User: The target is a PAS domain S-box protein from a Bacteroidota bacterium.

Target sequence: MDLEILKIKLAESQKKQKELESQVEELSDFIENASLPLHWVNGSGIIIWANKVELDFLGYSKEEYVGKHISNFHADKNIIEDIMTRLIKKETLKNYPAKLKCKNGKIKPVLINSNVFWKEDKFIHTRCFTRDISELQKLEERKVEQILALENKNRALKLENASLKQDLNFIKNN

Starting minibinder: SEEEEKYDKAKKIWEKMSDKIDEIFDKFFDGDDIGDMSEEEKKELKKMFKELQDMQSDLQEVLAQ

Structure prediction before any mutation:
């Protein structure tokens, strides 16, 4: 093979490798900064990756979160055990309710969407989206509180009307 | 009432976001490694995440009113 041909082929291969590396970095950066918390867990329950939104959501540094067992961050051990059991059985989780522990001690209600990436029948890792439902729960609670307040006011008005009707009847008859 | 309208608006945005998350999950996270995606699939995934980000911004705006 001619030396000049080998040099051209090497240069082309190196350029293609750099283009692939740039594409991988761009996609990783986009997912890292996506609008939703996202994390991956291996078959042993160890968090192997989390995006920046996930870390910010829970308040952990990468070093405090990645490499740790996922159960450390669930408020209910039975829930995370059920999640892992279903995922091992190749179930897809959609809007699965859970509660996650933040670094500041808060417990956040979430919905989890998750499945497992399998390769040659081996559990490689989960792909988990986490949705914070704290604000929607607060809106629901305020709506319930308003309904209860209106029901109490209506009850009070009914009692006042009954009392006024009794007073009117007394006046009319005396 | 204004509070009931705010709640309904927020809930509709939340449901649209949930539908988009399911679509992303079913289309791109149902099978092979993300690294095996074509350039067209990567572009579509970026677009769908951008749409989701826009919906999250809309939700935050409603909640701040």
């Amino acid at each position: 093979m001619d030396l000049e041909i080998l040099k051209i082929k090497l240069a082309e291969s190196q350029k293609k490798q750099k283009e692939l590396e740039s594409q991988v970095e761009e996609l990783s950066d986009f997912i890292e900064n996506a609008s939703l918390p996202l994390h991956w867990v291996n078959g042993s329950g160890i968090i192997i990756w989390a995006n920046k939104v996930e870390l910010d959501f829970l308040g952990y540094s990468k070093e405090e979160y990645v490499g740790k067992h996922i159960s450390n961050f669930h408020a209910d051990k039975n829930i995370i055990e059920d999640i892992m059991t279903r995922l091992i059985k190749k179930e897809t989780l959609k809007n699965y309710p859970a509660k996650l522990k933040c670094k500041n001690g808060k417990i956040k209600p979430v919905l989890i969407n998750s499945n497992v990436f399998w390769k040659e029948d081996k559990f490689i890792h989960t792909r988990c989206f986490t949705r914070d439902i704290s604000e929607l729960q607060k809106l629901e609670e305020r709506k319930v509180e308003q309904i209860l307040a209106l029901e109490n006011k209506n009850r009070a008005l009914k009692l006042e009307n009954a009392s006024l009707k009794q007073d009117l009847n007394f006046i009319k008859n005396n | 009432s204004e509070e009931e309208e705010k709640y309904d608006k927020a809930k509709k945005i939340w449901e649209k976001m949930s539908d988009k998350i399911d679509e992303i999950f079913d289309k791109f996270f149902d099978g092979d490694d993300i690294g095996d995606m074509s350039e067209e699939e990567k572009k579509e995934l970026k677009k769908m995440f951008k749409e989701l980000q826009d919906m999250q911004s809309d939700l935050q705006e409603v909640l701040a009113q």

Expert: All structures here are computer models, and the effects on binding are predictions drawn from them, with nothing measured.

User: My colleague expects the binder variant K11->E + G31->A + I34->L to bind more poorly than the starting design. Do the predictions agree?

Expert: Yes, predicted binding is weaker, so the start remains the reference. In the original binder, K11 on helix 1 grazes target L136. In the loop, G31 hydrogen-bonds through its backbone to target R127, and I34 rests against target L27 and I31. The variant cannot be placed reliably, which leaves the cause open.

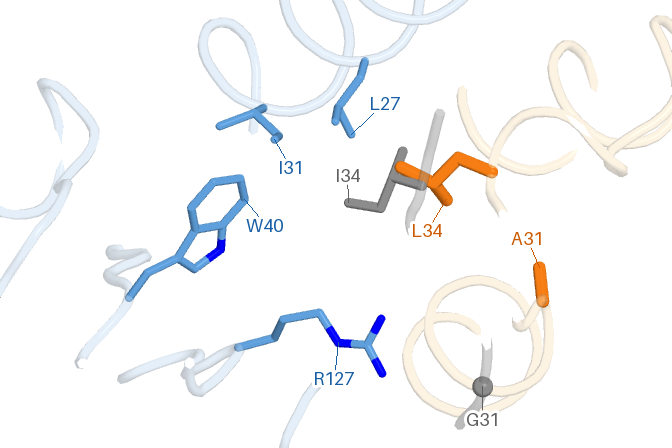
I34->L and G31->A near target L27, I31, W40 and R127, with old side chains gray, new ones orange and target residues blue. In every panel, a dashed line is a polar contact in that particular model; the description keeps to bonds found in a majority of the models.

User: Summarise the predicted binding consequence of W14->Y + L63->Y.

Expert: Greatly enhanced binding, making this the reference. On helix 1, Y14 keeps the tryptophan's contacts with target R131, I133 and L136, and adds hydrogen bonds involving R131 and the backbone of D132. On helix 2, L63 reached only target E135, whereas Y63 also covers L136 and L139 and bonds to the L136 backbone. Tyrosine offers both a flat packing surface and a polar tip, though either mutation could account for the gain.

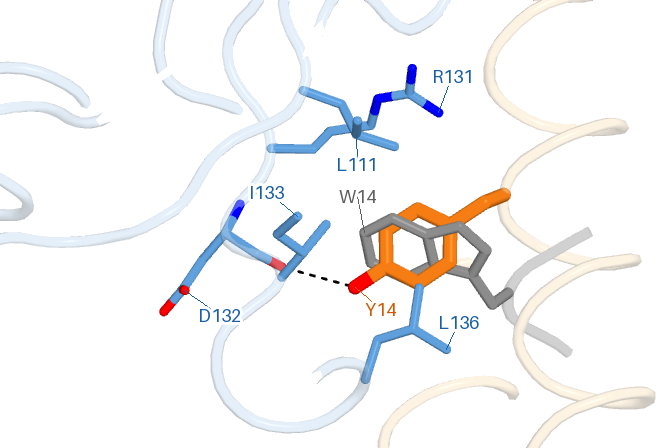
W14->Y beside target L111, R131, D132, I133 and L136.

User: Categorise Y7->D + Y14->A by its predicted effect: affinity-enhancing, affinity-reducing or affinity-neutral.

Expert: Strongly affinity-reducing in the prediction. In the reference, binder Y7 lies across target L136, L139 and E140, while Y14 sits against R131, I133 and L136. No dependable pose emerges for the variant. Removing both rings from helix 1 probably uncovers this largely hydrophobic patch and brings an acid near target E140.

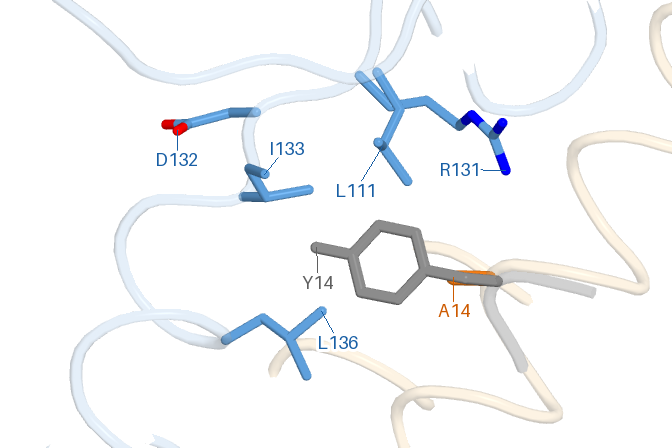
Y14->A, laid onto the earlier design's pose, with target R131, D132, I133 and L136.

User: If K42->R were the only difference from the reference, would predicted binding remain the same?

Expert: No, it would increase, and R42 is carried forward. Both lysine and arginine at this helix 2 position lean on target L27. Nearby, binder L45 now reaches L27 too, and binder I34 gains target V24 and S28. The larger arginine may help this region settle against the target helix.

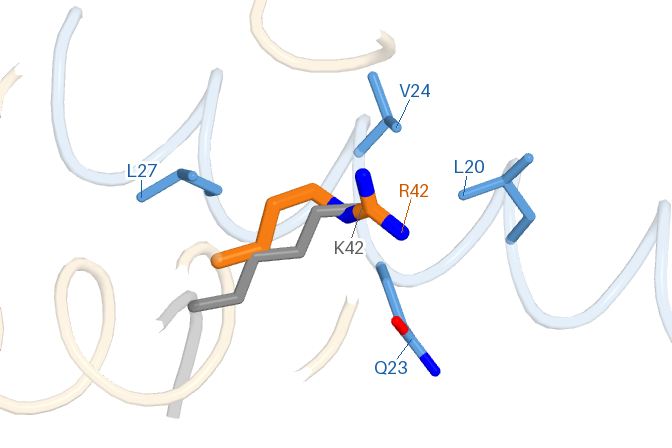
K42->R facing target L20, Q23, V24 and L27.

User: Does I34->L show enhanced predicted affinity over the reference?

Expert: No, it is comparable in the model, and I34 stays. Leucine in the binder loop meets the same target residues, V24, L27, S28 and I31. This mostly nonpolar surface seems indifferent to where the side chain branches.

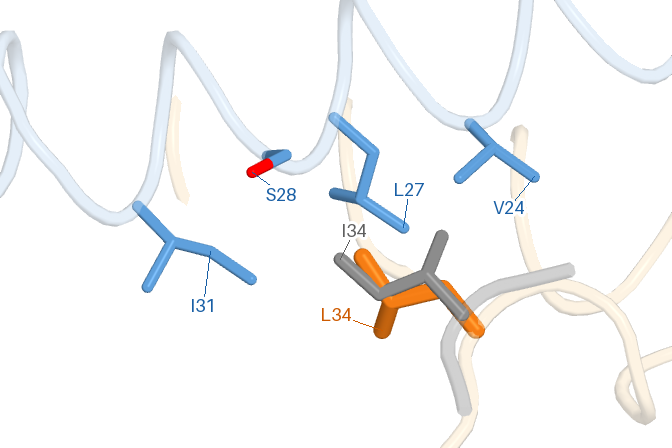
I34->L against target V24, L27, S28 and I31.

User: Is E3->D + M17->Q + Q53->D predicted to bind more poorly, as my colleague thinks?

Expert: No, it is predicted to bind more strongly, and it becomes the reference. On helix 1, D3 preserves the salt bridge to target R142 and touches L139 instead of K143. Q17 gives up methionine's contact with target L36 but hydrogen-bonds to R131. On helix 2, Q53 only skimmed the target, whereas D53 bonds to both the side chain and backbone of S35. Better polar pairing plausibly helps, but the mutations' shares cannot be separated.

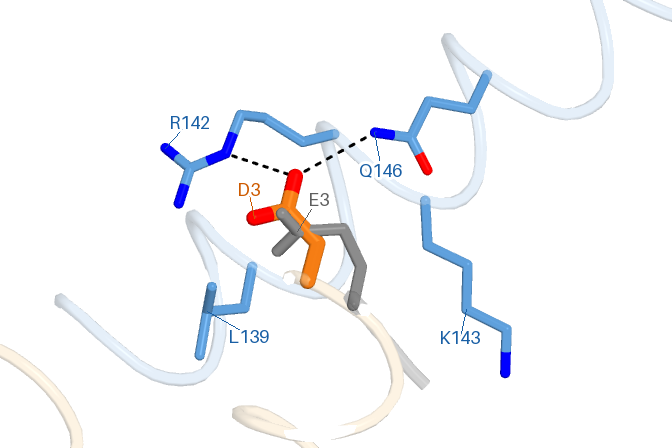
E3->D near target L139, R142, K143 and Q146.

User: What is the expected binding consequence of L52->V?

Expert: Reduced binding is expected, so L52 stays. From helix 2, leucine spans target L36 and F129, while valine reaches only L36. The shorter side chain probably leaves this hydrophobic site underfilled.

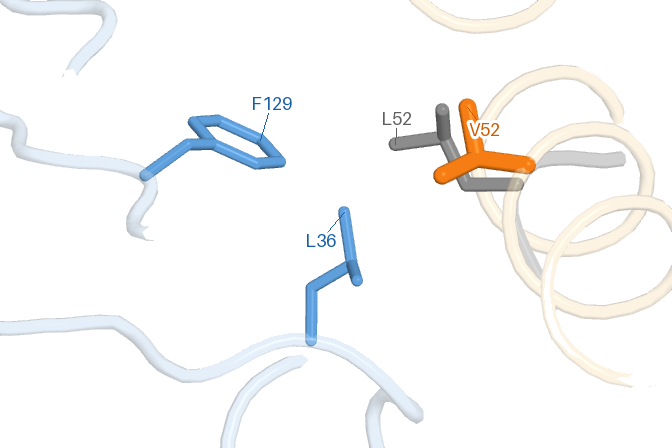
L52->V beside target L36 and F129.

User: Which predicted affinity category fits D22->H + E39->D?

Expert: Affinity-neutral as modelled, so the reference holds. On helix 1, H22 exchanges the aspartate's salt bridge with target K94 for hydrogen bonds to N113 and the L93 backbone. On helix 2, D39 bonds to target Q23, which E39 only brushed. The new bonds may simply offset the lost charge pair.

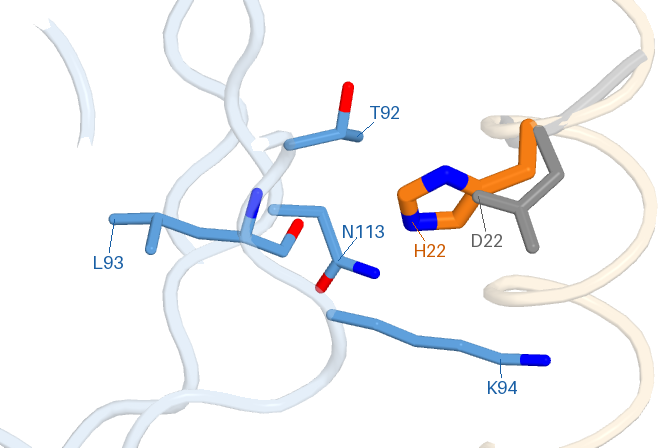
D22->H among target T92, L93, K94 and N113.

User: With I34->L as the only difference from the present reference, would predicted binding remain the same?

Expert: Yes, essentially, and I34 is retained. Here either loop residue contacts target L27, and although binder F49 slips away from target A34, the two aliphatic side chains appear interchangeable.

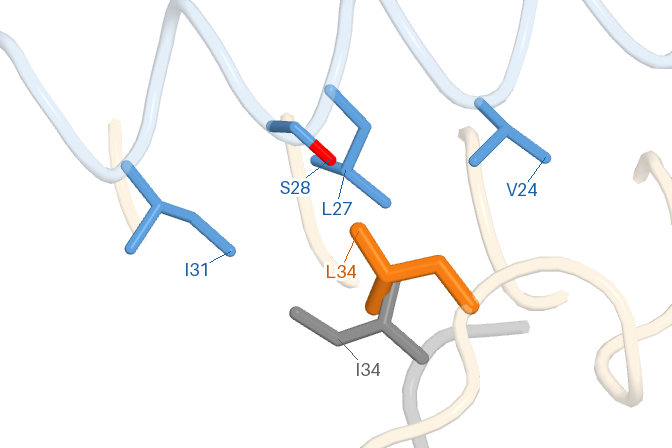
I34->L with target V24, L27, S28 and I31.

User: Is computed affinity enhanced by K46->M + D53->N?

Expert: No, it is comparable, and neither helix 2 mutation is adopted. M46 loses the lysine's salt bridge to target E26 but lies along E26, L27 and F30, perhaps compensating through nonpolar contact. N53 reproduces the aspartate's hydrogen bonds to target S35, suggesting that shape and bonding matter more than charge there.

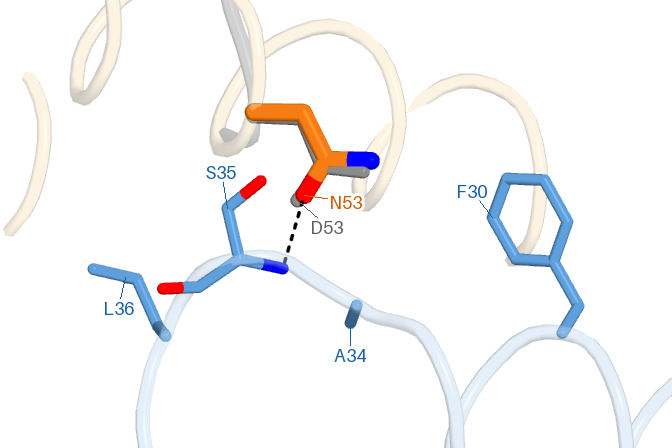
D53->N next to target F30, A34, S35 and L36.

User: My colleague suspects that Q17->R lowers predicted affinity. What is your view?

Expert: The prediction supports your colleague, and Q17 stays. Glutamine on helix 1 rests against target R131 and hydrogen-bonds to it, while arginine turns to bond with target S35, possibly repelled by R131's like charge. Binder Y14 also loses its backbone bond to R131, and binder D3 its salt bridge to target R142, so the disturbance seems to spread along the helix.

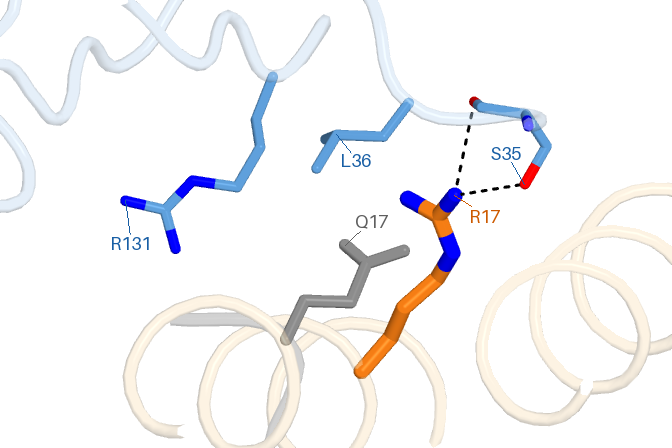
Q17->R near target S35, L36 and R131.

User: Summarise what F29->K + G31->K + D32->W is predicted to do to binding.

Expert: Predicted binding is enhanced, and this loop variant becomes the reference. K29 loses the phenylalanine's backbone bonds to target N115 and R127, and K31, like the glycine before it, makes only glancing contact. W32 trades a backbone bond to target R127 for contact with W40, F117 and R127, and binder D33 gains a salt bridge to target K119. An indole suits aromatic and arginine neighbours, making W32 a plausible contributor, although it is not tested alone.

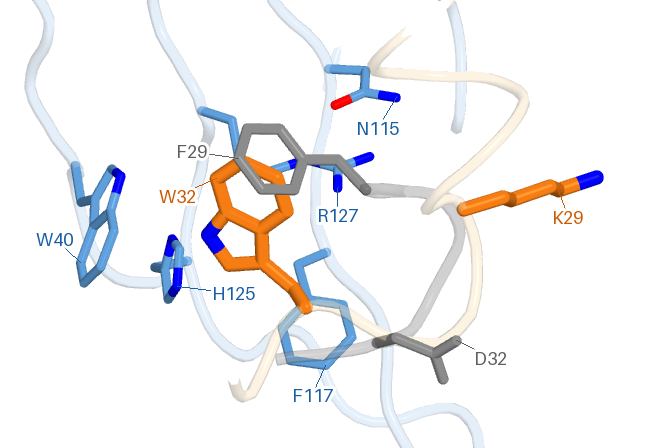
D32->W and F29->K by target W40, N115, F117, H125 and R127.

User: How would you categorise the modelled affinity effect of D8->E + I34->L + K46->M?

Expert: Affinity-neutral, leaving the reference in place. Neither acid at position 8 of helix 1 engages the target consistently. In the loop, L34 keeps target V24 and L27 and adds S28. On helix 2, M46 again swaps the salt bridge with target E26 for contact with F30, apparently an even trade.

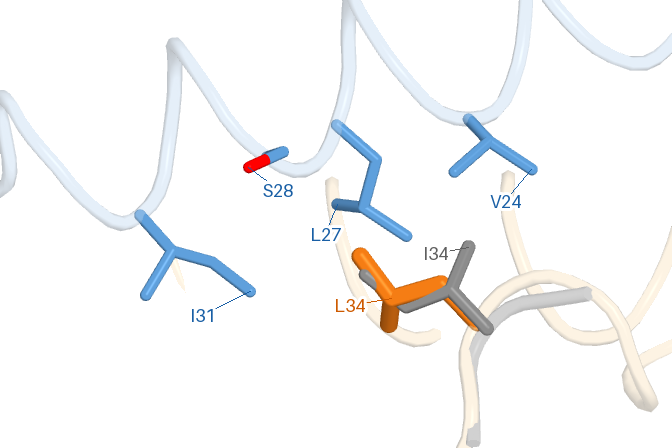
I34->L alongside target V24, L27, S28 and I31.

User: Would predicted binding stay the same with Y7->D + K31->L + K46->R?

Expert: No, it would decrease, so none is kept. Binder D7 forms a salt bridge with target K143, but abandons the tyrosine's cover of L136 and L139 and sits near the like-charged E140. Binder L31 loses a faint touch on target F117, while R46 maintains the bridge to target E26. Position 7 changes most and is the likeliest cause, though it is not isolated.

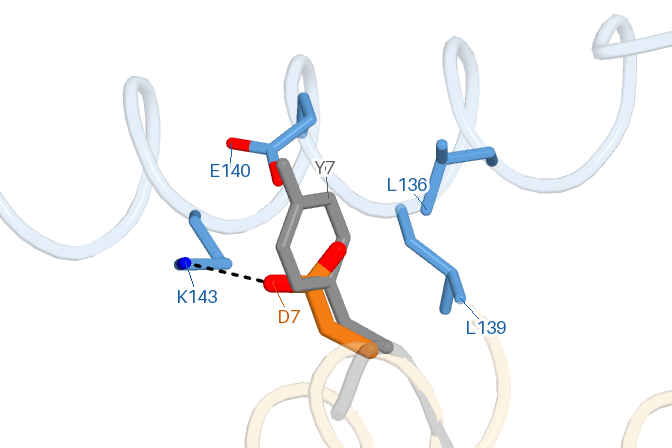
Y7->D facing target L136, L139, E140 and K143.

User: Does S18->D + I34->R + G35->A enhance predicted affinity?

Expert: No, it comes out comparable, and the reference stands. On helix 1, D18 keeps the serine's hydrogen bond to target N113, loses the one to N95 and pairs with K94, which binder D19 releases. The salt bridge thus merely moves. In the loop, R34 loses the isoleucine's snug contact with target V24 and L27, and A35 is only loosely near L20, Q23 and V24. New loop backbone bonds to target R127 may compensate.

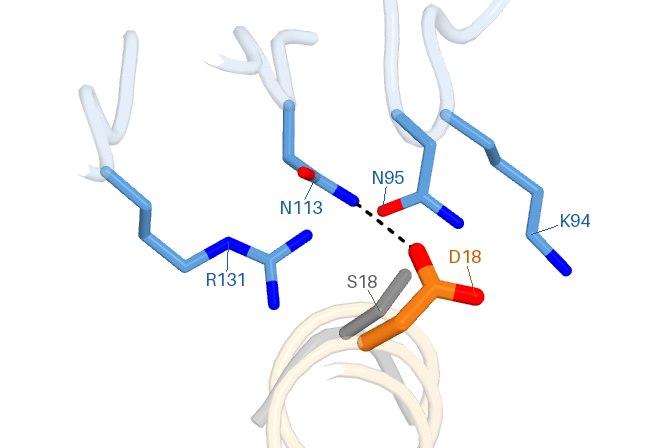
S18->D among target K94, N95, N113 and R131.

User: Is it true, as my colleague thinks, that Y63->F weakens predicted binding?

Expert: No, predicted binding is comparable, and Y63 stays. Phenylalanine at the end of helix 2 cannot make the hydrogen bond to the backbone of target L136, yet it still lies against E135, L136 and L139. The hydroxyl therefore appears dispensable.

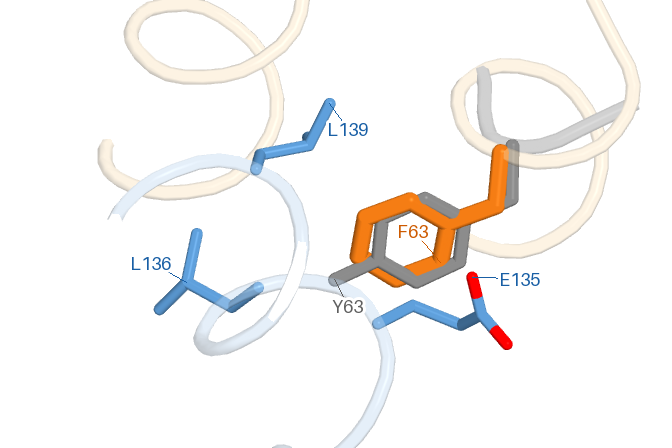
Y63->F against target E135, L136 and L139.

User: And the predicted binding consequence of Y63->W?

Expert: Essentially unaltered binding in the model, so tyrosine remains. Tryptophan also forgoes the hydrogen bond and covers target E135, L136 and L139, while binder K6 loses touch with L139. The site seems to accept varied aromatic rings without rewarding extra size.

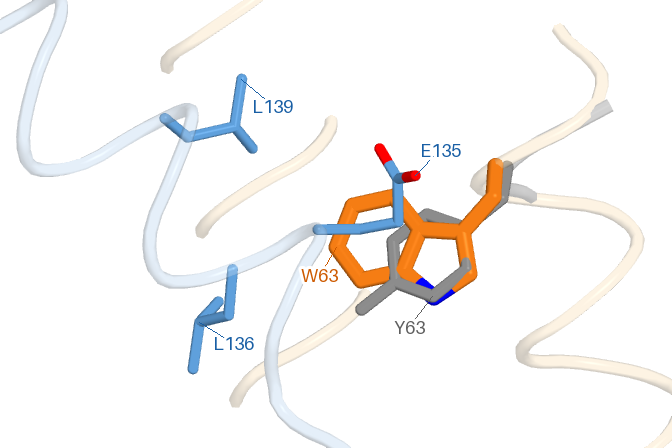
Y63->W beside target E135, L136 and L139.

User: Categorise the predicted effect of D19->E + F28->M + Q56->L.

Expert: Affinity-reducing, and the reference is unchanged. On helix 1, E19 loses the aspartate's salt bridge to target K94, while M28 keeps the backbone bond to target R127 and adds contact with it. On helix 2, L56 touches target S35 and L36 as glutamine did. Binder D22 also eases away from K94, and binder W32 from R127. These losses could explain the decline, but no single mutation can be blamed.

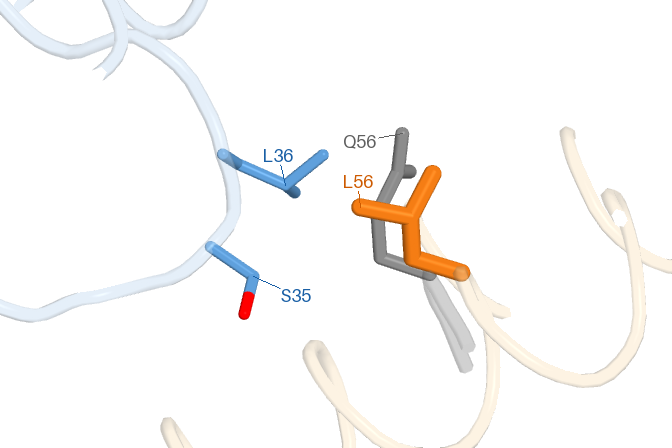
Q56->L next to target S35 and L36.

User: If Q17->F + F28->H + D53->E were the only differences from the reference, would predicted binding hold steady?

Expert: No, it would fall sharply, and the variant is set aside. Binder F17 touches target L36 and R131 but lacks glutamine's hydrogen bond. Binder E53 still meets target S35 without bonding to it, perhaps because it is too long. Binder H28 retains the backbone bond to target R127. Elsewhere, the binder's W32, D33 and L52 lose target F117, K119 and F129, respectively. The lost polar anchors probably contribute, though their separate effects are unknown.

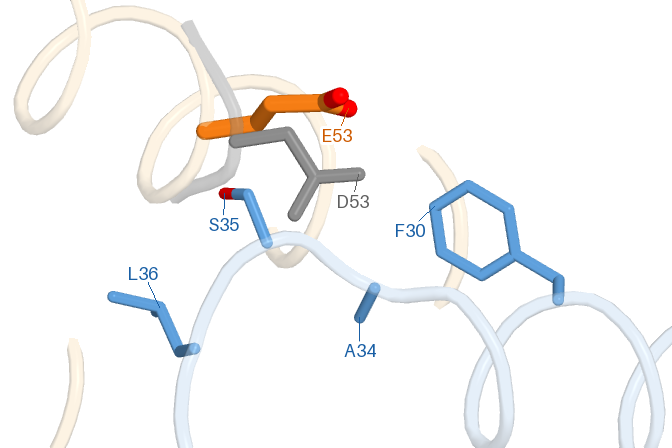
D53->E near target F30, A34, S35 and L36.

User: Which design is best overall, and what does this target want from a binder?

Expert: The best carries E3->D + W14->Y + M17->Q + F29->K + G31->K + D32->W + K42->R + Q53->D + L63->Y. It is predicted to bind far better than the start, with a confidently modelled interface.

Final sequence: SEDEEKYDKAKKIYEKQSDKIDEIFDKFKDKWDIGDMSEEERKELKKMFKELDDMQSDLQEVYAQ

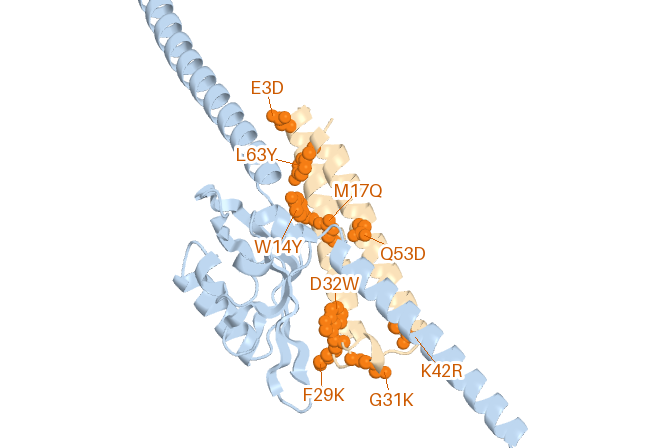
The whole final complex, with the target pale blue, the binder pale orange and side chains that differ from the start as orange spheres.

The predictions favor aromatic cover of the target surface around I133, L136 and L139, supplied by binder Y7, Y14 and Y63, with phenylalanine or tryptophan serving equally at 63. Around target F129 they favor the reach of binder L52. Binder I21, F25 and F49 also gather there, though none is varied. In the loop, the favored design sets W32 against target W40, F117 and R127.

Among polar positions, the predictions favor binder glutamine 17 facing target R131, aspartate or asparagine 53 bonding to target S35, and arginine over lysine at 42 beside target L27. Binder acids at 3, 19, 22 and 33 complement target R142, K94 and K119. Binder positions 34 and 46 are more forgiving, taking isoleucine or leucine and lysine or methionine, respectively.

The clearest changes to avoid are valine at binder position 52 and arginine at 17, each predicted to weaken binding on its own. Evidence from combined mutations also argues against stripping the rings from 7 and 14, placing phenylalanine at 17, or lengthening the aspartates at 19 and 53.